Reshaping an antibody against a bacterial HIT domain protein

The target, a bacterial HIT domain-containing protein: MENRDCFYCSKDQALESLMIEITKLNVSTLYLNKDQTHKGRCIIAFDRHVRELFQLKQEERYYFIEDISNVAKVLDQLFHPDKINFAIYGDLVSHLHIHVVPKVKDSPEWGEAFVNSPKSKKYLSQKNYDDLIHEIKIGLKQGGILNGLT

The starting antibody Fv: VH: EVQLVESGGGVVQPGRSLRLSCAASGFTFSSYYMHWVRQAPGKGPEWVAVISAKFGITHSADSVKGRFTISRDNSFNTLYLQMNSLGPEDTAVYYCARQDESRRGAGSANLLAFWGQGTLVTVSS VL: QSVLTQPPSVSGAPGQRVTISCTGSSSNIGAGNGVHWYQQLPGRAPKLLIFDNNKRPSGVPDRFSGSKSGTSASLAITGLQTEDEAYYYCQSYDDDLKEVVFGGGTKVTVL

Backbone model:
């Protein structure tokens, strides 16, 4: 039984208020962050409820890193950022997840850690979310990550 | 059948601007990434820019960054290249190309399956 | 200078085999980015010949084949025919430049 108090496990309205599921990966699930202050910001959540990276079995760690790396390559080829930042937190939501954040040199946060919860958030229309998710899925399919994805 | 028809090429003096168009037909234009690729006389192709299908994300080669702008109008099935501050090094045949989806394997990205016939841009003093 | 290196020319008699090399680096072909090949006849636009290293689109004869090893790729033409006289270009993506990259081209001459 997974943790019912964890919104990654229950996939409830709390999760849906923050992010949109894009697709399943090898051992994780890819989400698009609704706040697109950092264009292309995604979240990868490990499928099984674990709290810490070191609690993964060797094979799980291998495929989790592969999932992260493959997504980052897709975001790099789609958004052409100057760098991608990665962050694992978990103070408030302990389920293992990683933020994948494309950054550009013209950003005020260049050279600093990105702001995890910006005061001024940038939301998109539903059509723009759908279009962005569609384009991310094209990249995943062409990278061989989602064989059979149409 | 897929058709891509470039237009807007010509002879211009250095420092001037041109706008190229690519009229697309025979496919759902709004579903495909589109590219500009140029080829100087006697040389291999040089990639210029890409624009994503619906969201309109763009990227350009360093050699043209800040001078050239790719854009599209999905309601008119047309791809554009605005070229500013032209120099002799920009002399080339300019092709529009449709990125195609490969259903197989890593590294299938940026597959330029269909090319137009090209339009010649000559920059001479 | 082209990011991918090809020989400027190769030649063969009808019926022979020719190969065309495409040499890249760890940031393009060696990064696992696919290699595509194009044929360009005089006065024409390039036409897709091989994609994703070794796959042929519909209508391309099986005497054209591609392969990839390490940071390099190769196009082979067996049973060379006079209509194969053309320029051939390889293409990949470079992760560091963040650009689509092409070879400088190889002219195939049929003797």
């Amino acid at each position: 039984m997974e943790n019912r108090d964890c919104f990654y496990c229950s996939k409830d309205q709390a999760l849906e208020s923050l992010m949109i599921e894009i697709t399943k990966l090898n051992v994780s699930t890819l989400y698009l962050n609704k706040d697109q202050t950092h264009k292309g910001r995604c979240i990868i959540a490990f499928d099984r409820h674990v709290r810490e990276l070191f609690q993964l079995k060797q094979e799980e760690r291998y495929y989790f890193i592969e999932d992260i790396s493959n997504v980052a390559k897709v975001l790099d080829q789609l958004f052409h950022p100057d760098k991608i930042n990665f962050a694992i937190y978990g103070d408030l939501v302990s389920h293992l997840h990683i933020h994948v954040v494309p950054k550009v040199k013209d950003s005020p946060e260049w050279g600093e850690a990105f702001v995890n919860s910006p005061k001024s958030k940038k939301y998109l229309s539903q059509k723009n979310y759908d279009d962005l998710i569609h384009e991310i899925k094209i990249g995943l399919k062409q990278g061989g990550i989602l064989n059979g994805l149409t | 059948e897929v058709q891509l028809v470039e237009s807007g090429g010509g002879v211009v003096q250095p420092g001037r601007s041109l706008r190229l168009s690519c009229a697309a037909s025979g496919f759902t234009f709004s579903s495909y990434y589109m590219h500009w690729v140029r080829q100087a006389p006697g040389k291999g192709p040089e990639w210029v820019a890409v624009i994503s299908a619906k969201f309109g994300i763009t990227h350009s080669a360093d050699s043209v960054k800040g001078r050239f702008t790719i854009s599209r109008d999905n309601s008119f099935n047309t791809l554009y290249l605005q070229m500013n501050s032209l120099g002799p090094e920009d002399t080339a045949v300019y092709y529009c190309a449709r990125q195609d989806e490969s259903r197989r394997g890593a590294g299938s990205a940026n597959l330029l399956a269909f090319w137009g016939q090209g339009t010649l841009v000559t920059v001479s003093s | 200078q082209s990011v991918l290196t090809q020989p400027p020319s190769v030649s063969g008699a009808p019926g022979q085999r020719v190969t065309i090399s495409c040499t890249g680096s760890s940031s393009n072909i060696g990064a696992g980015n696919g290699v595509h090949w194009y044929q360009q006849l005089p006065g024409r636009a390039p036409k897709l010949l091989i994609f994703d290293n070794n796959k042929r689109p519909s209508g391309v004869p099986d005497r054209f084949s591609g392969s990839k090893s390490g940071t390099s790729a190769s196009l082979a033409i067996t049973g060379l025919q006079t209509e194969d006289e053309a320029y051939y270009y390889c293409q990949s993506y470079d992760d560091d430049l963040k650009e689509v990259v092409f070879g400088g081209g190889t002219k195939v001459t049929v003797l």

HC and LC denote the antibody's heavy and light chains, each numbered sequentially; residues without either label belong to the target. The site is largely helical, spanning K73 to P81 and N128 to Q142. The heavy chain meets both stretches, and the light chain meets the first. All structures and binding outcomes here are computed, not measured. Each trial modifies the baseline, the best design so far.

Trial 1 makes HC Y33F/S52L and LC Y93V/D95G. HC Y33 rests against L78, E135 and I138, and HC S52 hydrogen-bonds to E135. LC Y93 lies against Q77, and LC D95 forms a salt bridge with K73. Does this variant outperform the baseline?

Prediction: No, it falls far short, with no reliable pose. Losing polar groups on both chains may be responsible, but no single substitution can be blamed.

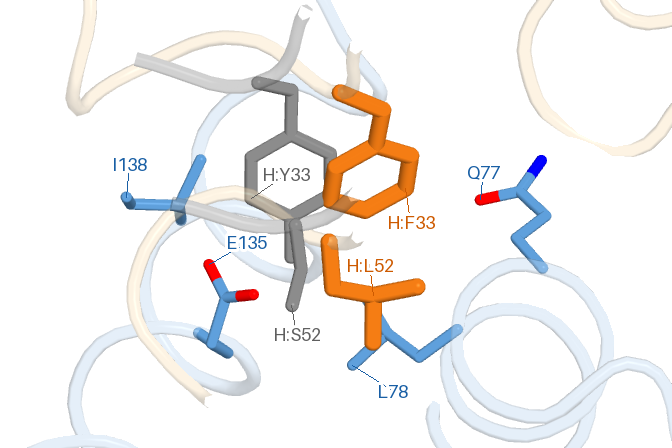
HC Y33F/S52L near Q77, L78, E135 and I138, with old side chains gray, new ones orange and target residues blue. Each close-up shows one of several predicted models, with close polar atoms joined by dashes; the text counts only contacts that most of the models share.

Trial 2 makes HC Y33R/D100T/S108H and LC K98T. HC Y33 contacts L78, E135 and I138; HC D100 makes a backbone hydrogen bond to Q142, which HC S108 grazes. LC K98 pairs with D76, lies against H80 and hydrogen-bonds to the P81 backbone. Weaker or stronger?

Prediction: Much weaker, and the model cannot settle on a placement. Arginine may suit the greasy L78 and I138 poorly, while threonine cannot replace lysine's reach or charge.

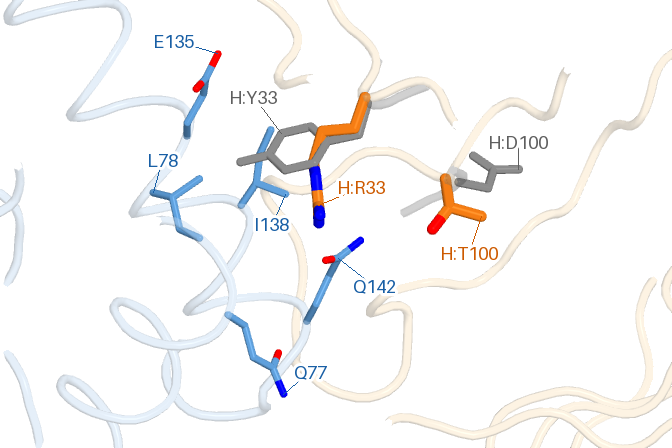
HC Y33R/D100T laid onto the baseline pose, with Q77, L78, E135, I138 and Q142.

Trial 3 makes HC A53N, in CDR-H2, where the alanine's backbone hydrogen-bonds to E135. Would this be a stronger or a weaker candidate?

Prediction: Far weaker, it seems, with no dependable pose. This substitution acts alone, and the larger, polar asparagine may crowd the loop where its backbone meets E135.

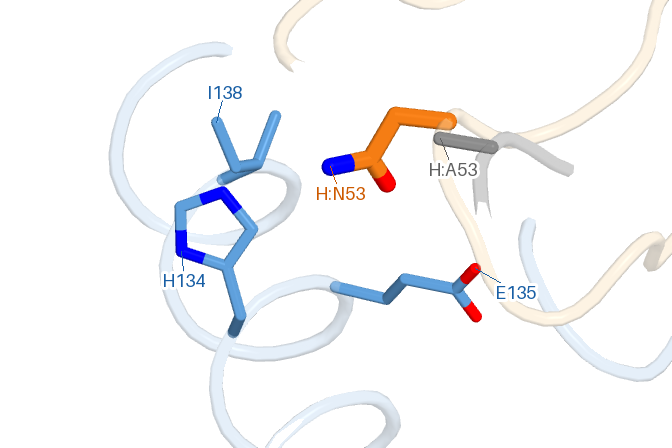
HC A53N near H134, E135 and I138.

Trial 4 makes HC Y33D/S52N/A53I/I57R. The first three residues all contact E135, and HC I57 nestles against L78 and F79. Does this affect binding?

Prediction: It seems to: binding weakens greatly, and no trustworthy pose emerges. Plausibly, aspartate repels E135, isoleucine crowds the loop, and arginine brings charge to a hydrophobic patch.

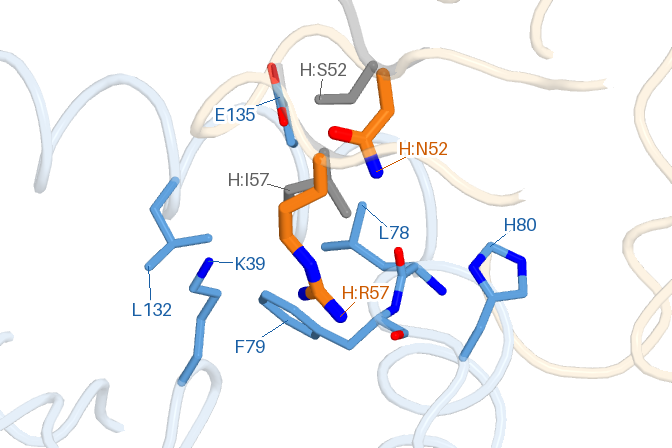
HC S52N/I57R laid onto the baseline pose, with L78, F79, H80, L132 and E135.

Trial 5 makes HC K54R. The lysine lies against D131, and its backbone hydrogen-bonds to E135. Is the effect on affinity positive, negative or null?

Prediction: Positive. Arginine keeps both contacts and adds H134. Its broad, flat guanidinium group probably covers more of the helix while preserving the positive charge. This becomes the baseline.

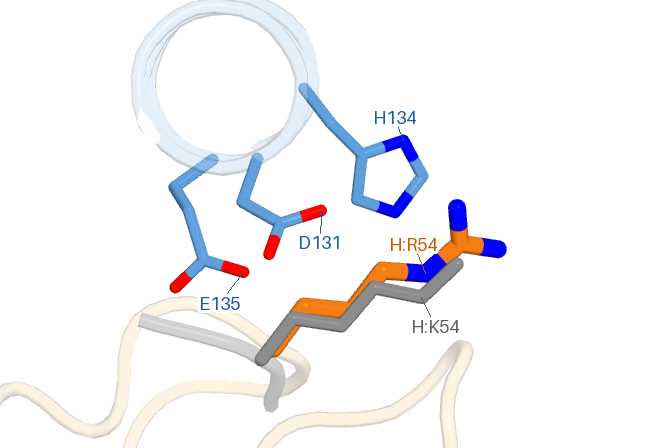
HC K54R with D131, H134 and E135.

Trial 6 makes HC A106R, in CDR-H3, where alanine only brushes Q142, G143 and G144. Is it fair to say this variant beats the baseline?

Prediction: No, it performs on par. Arginine forms a salt bridge with E66, but HC D100 loses its backbone hydrogen bond to Q142, so gain and loss may cancel. The baseline keeps alanine.

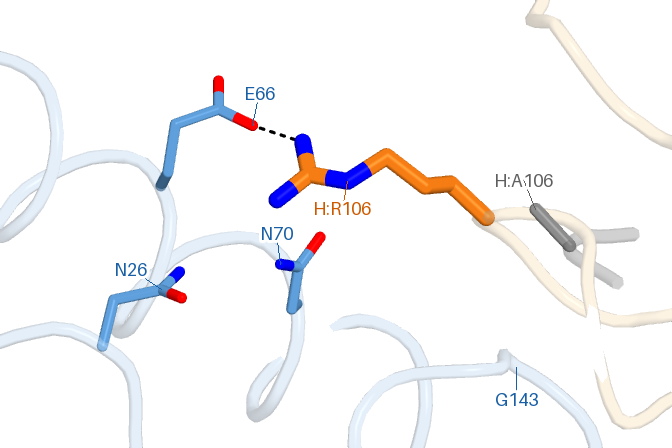
HC A106R with N26, E66, N70 and G143, the old binder laid onto the new pose.

Trial 7 makes HC S31D/F55Y. HC S31 grazes H134 and I138. HC F55 spreads over L124, N128, D131, L132 and E135, with a backbone hydrogen bond to E135. Does the binder come out weaker or stronger?

Prediction: Stronger. Tyrosine retains all those contacts except L124, and aspartate still only grazes its neighbors. The contacts do not explain the gain or show which substitution earns it. Both carry forward.

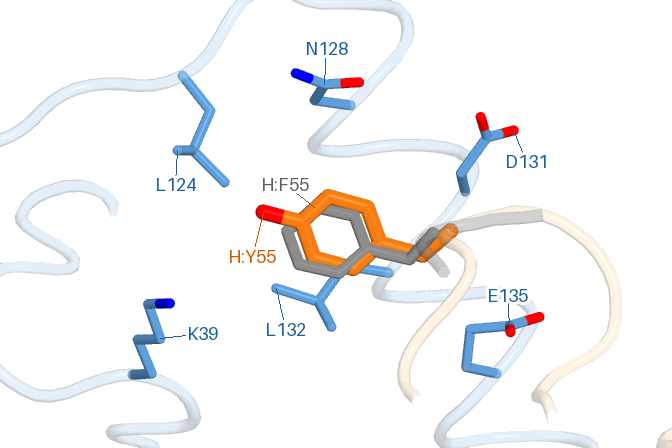
HC F55Y with L124, N128, D131, L132 and E135.

Trial 8 makes HC E101D/S108G/N110T, all in CDR-H3. In this baseline HC E101 rests against K141, while HC S108 skims Q142 and HC N110 skims Q77. A stronger candidate, or a weaker one?

Prediction: Stronger, it seems. HC D101 forms a salt bridge with K141, HC G108 makes a backbone hydrogen bond to Q77, and HC T110 has no lasting contact. The shorter acid may place its charge better, and glycine may free the backbone to turn. All three join the baseline.

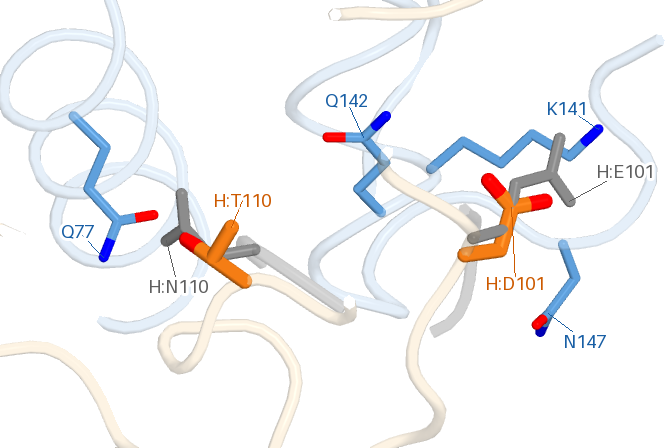
HC E101D/N110T with Q77, K141, Q142 and N147.

Trial 9 makes HC D31E/Y55I/I57F and LC D95R. HC D31 now hydrogen-bonds to H134, HC Y55 covers N128, D131, L132 and E135, HC I57 contacts L78 and F79, and LC D95 pairs with K73. Does binding change?

Prediction: It appears to weaken sharply. The pose shifts. HC F57 adds L132 and LC R95 pairs with D76, but HC E31 loses the H134 bond, HC I55 covers less helix, and HC Y33 loses I138 and its hydrogen bond to the E135 backbone. The new contacts apparently cannot repay those losses.

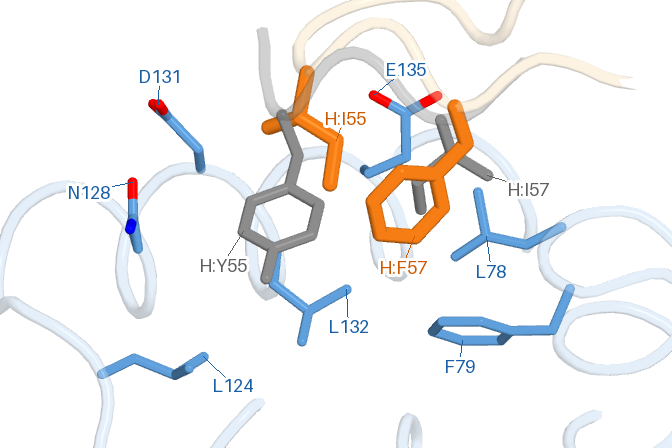
HC Y55I/I57F with L78, F79, N128, D131, L132 and E135.

Trial 10 makes HC S30I/S52G. HC S30 lightly touches H134, while HC S52 sits against E135 and hydrogen-bonds to it. Is the effect positive, negative or null?

Prediction: Strongly negative. Isoleucine finds no stable partner, and glycine only skims E135. HC Y33 and HC S102 also lose hydrogen bonds to the backbones of E135 and Q142, respectively. The missing serine hydroxyl is a likely cause, though it is not tested alone.

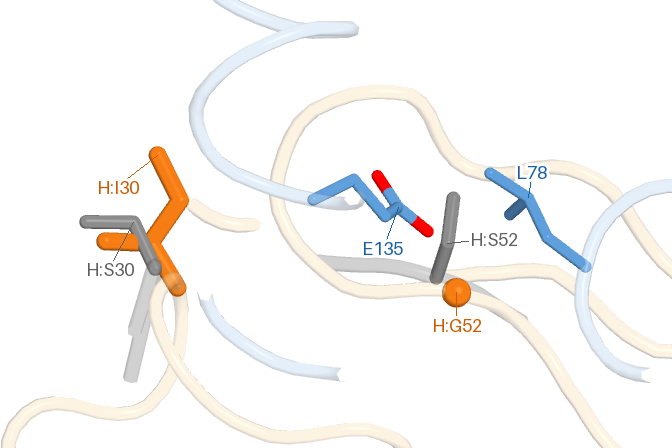
HC S30I/S52G with L78 and E135.

Trial 11 makes HC G56F/Q99I/R104P/A109P. HC G56 grazes E135, HC Q99 contacts and hydrogen-bonds to Q142, HC R104 brushes G144, and HC A109 has no consistent partner. Does this variant outperform the baseline?

Prediction: Yes, it does. The pose shifts, and HC P109 settles against I138 and G139, while the other three new residues make little or no contact. Hydrogen bonds to Q142 and H134 are lost, although HC D31 gains a backbone bond to H134. Nonpolar packing and a loop stiffened by proline may outweigh the losses. All four carry forward.

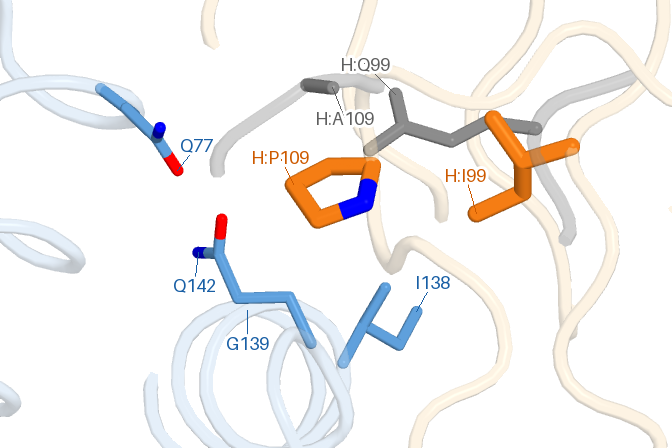
HC Q99I/A109P with Q77, I138, G139 and Q142, the old binder laid onto the new pose.

Trial 12 makes HC Y55K/I57A and LC N33D/K98R. HC Y55 covers the helix from N128 to E135, and HC I57 contacts L78 and F79. LC N33 hydrogen-bonds to K73, and LC K98 engages D76, H80 and P81. Weaker or stronger?

Prediction: Much weaker. In a shifted pose, LC R98 keeps lysine's contacts, and salt bridges appear between LC D33 and K73 and between HC R54 and D131. However, HC K55 retains only its backbone bond to E135, HC A57 loses F79, and HC P109 leaves I138. Lost packing probably outweighs the added charge pairs.

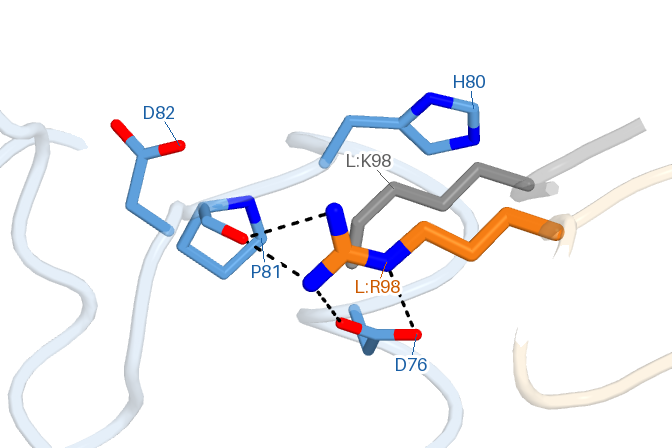
LC K98R with D76, H80, P81 and D82.

Trial 13 makes HC S30W/D31Y/Y55D. HC S30 grazes H134, HC D31 makes a backbone hydrogen bond to it, and HC Y55 lies over N128, D131, L132 and E135. Would this be a stronger or a weaker candidate?

Prediction: Far weaker, it seems, with no reliable placement. Aspartate replaces a ring with negative charge beside two target acids, and the new aromatics may crowd CDR-H1.

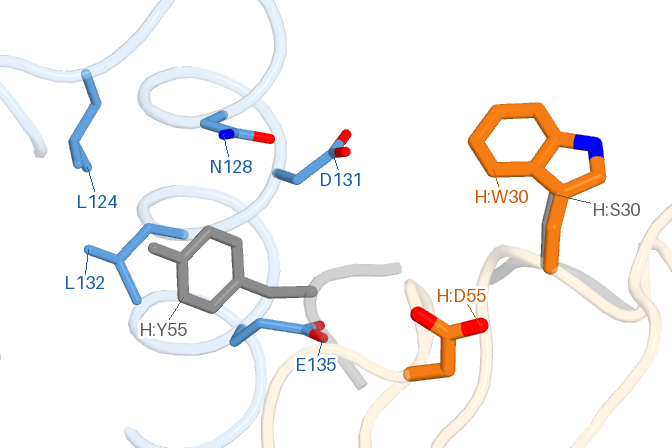
HC S30W/Y55D laid onto the baseline pose, with L124, N128, D131, L132 and E135.

Trial 14 makes HC S52W/Y55A/D101N/G108S. HC S52 hydrogen-bonds to E135, HC Y55 covers the adjoining helix surface, HC D101 pairs with K141, and HC G108 skims I138 and Q142. Does this affect binding?

Prediction: It seems to: binding weakens greatly, and the pose is uncertain. Tryptophan may not fit serine's space, alanine removes the ring, and asparagine lacks the charge for K141. Their separate costs are unknown.

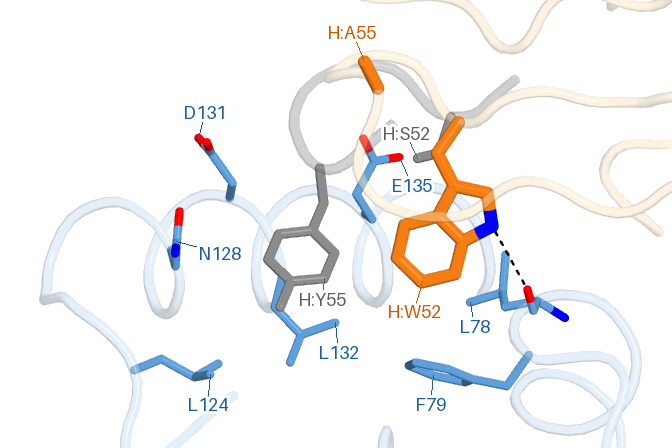
HC S52W/Y55A with L78, F79, N128, D131, L132 and E135.

The best design comes from trial 11 and carries HC S31D/K54R/F55Y/G56F/Q99I/E101D/R104P/S108G/A109P/N110T, with the light chain unchanged. It is predicted to bind far better than the start, with a confidently modelled interface.

Its sequence: VH: EVQLVESGGGVVQPGRSLRLSCAASGFTFSDYYMHWVRQAPGKGPEWVAVISARYFITHSADSVKGRFTISRDNSFNTLYLQMNSLGPEDTAVYYCARIDDSRPGAGGPTLLAFWGQGTLVTVSS VL: QSVLTQPPSVSGAPGQRVTISCTGSSSNIGAGNGVHWYQQLPGRAPKLLIFDNNKRPSGVPDRFSGSKSGTSASLAITGLQTEDEAYYYCQSYDDDLKEVVFGGGTKVTVL

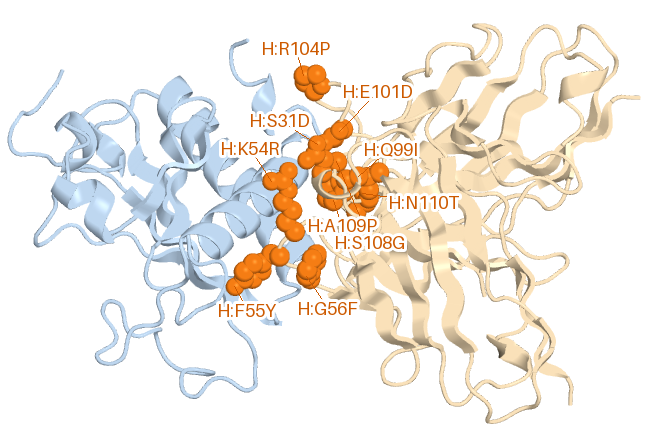
The final complex, target pale blue and binder pale orange, with side chains that differ from the start as orange spheres.

What does this target want from a binder? The predictions favor a close fit around E135: a small hydroxyl side chain at HC 52, alanine at HC 53, and backbone hydrogen bonds from HC 53 to 55. Around that center they favor tyrosine at HC 33, arginine at HC 54 against D131 and H134, an aromatic ring at HC 55, and isoleucine at HC 57 against L78 and F79. In CDR-H3, the favored combination has aspartate at HC 101 for K141 and proline at HC 109 for I138 and G139. The light chain holds the other helix, with LC N33 and LC D95 at K73, LC Y93 at Q77, and LC K98 at D76.

The predictions disfavor crowding HC 52 or 53, dropping the serine hydroxyl, removing the ring at HC 55, and trading packing for extra salt bridges. Only HC K54R, HC A53N and HC A106R are tested alone, so preferences at the other positions remain inferences from combined substitutions and modelled contacts.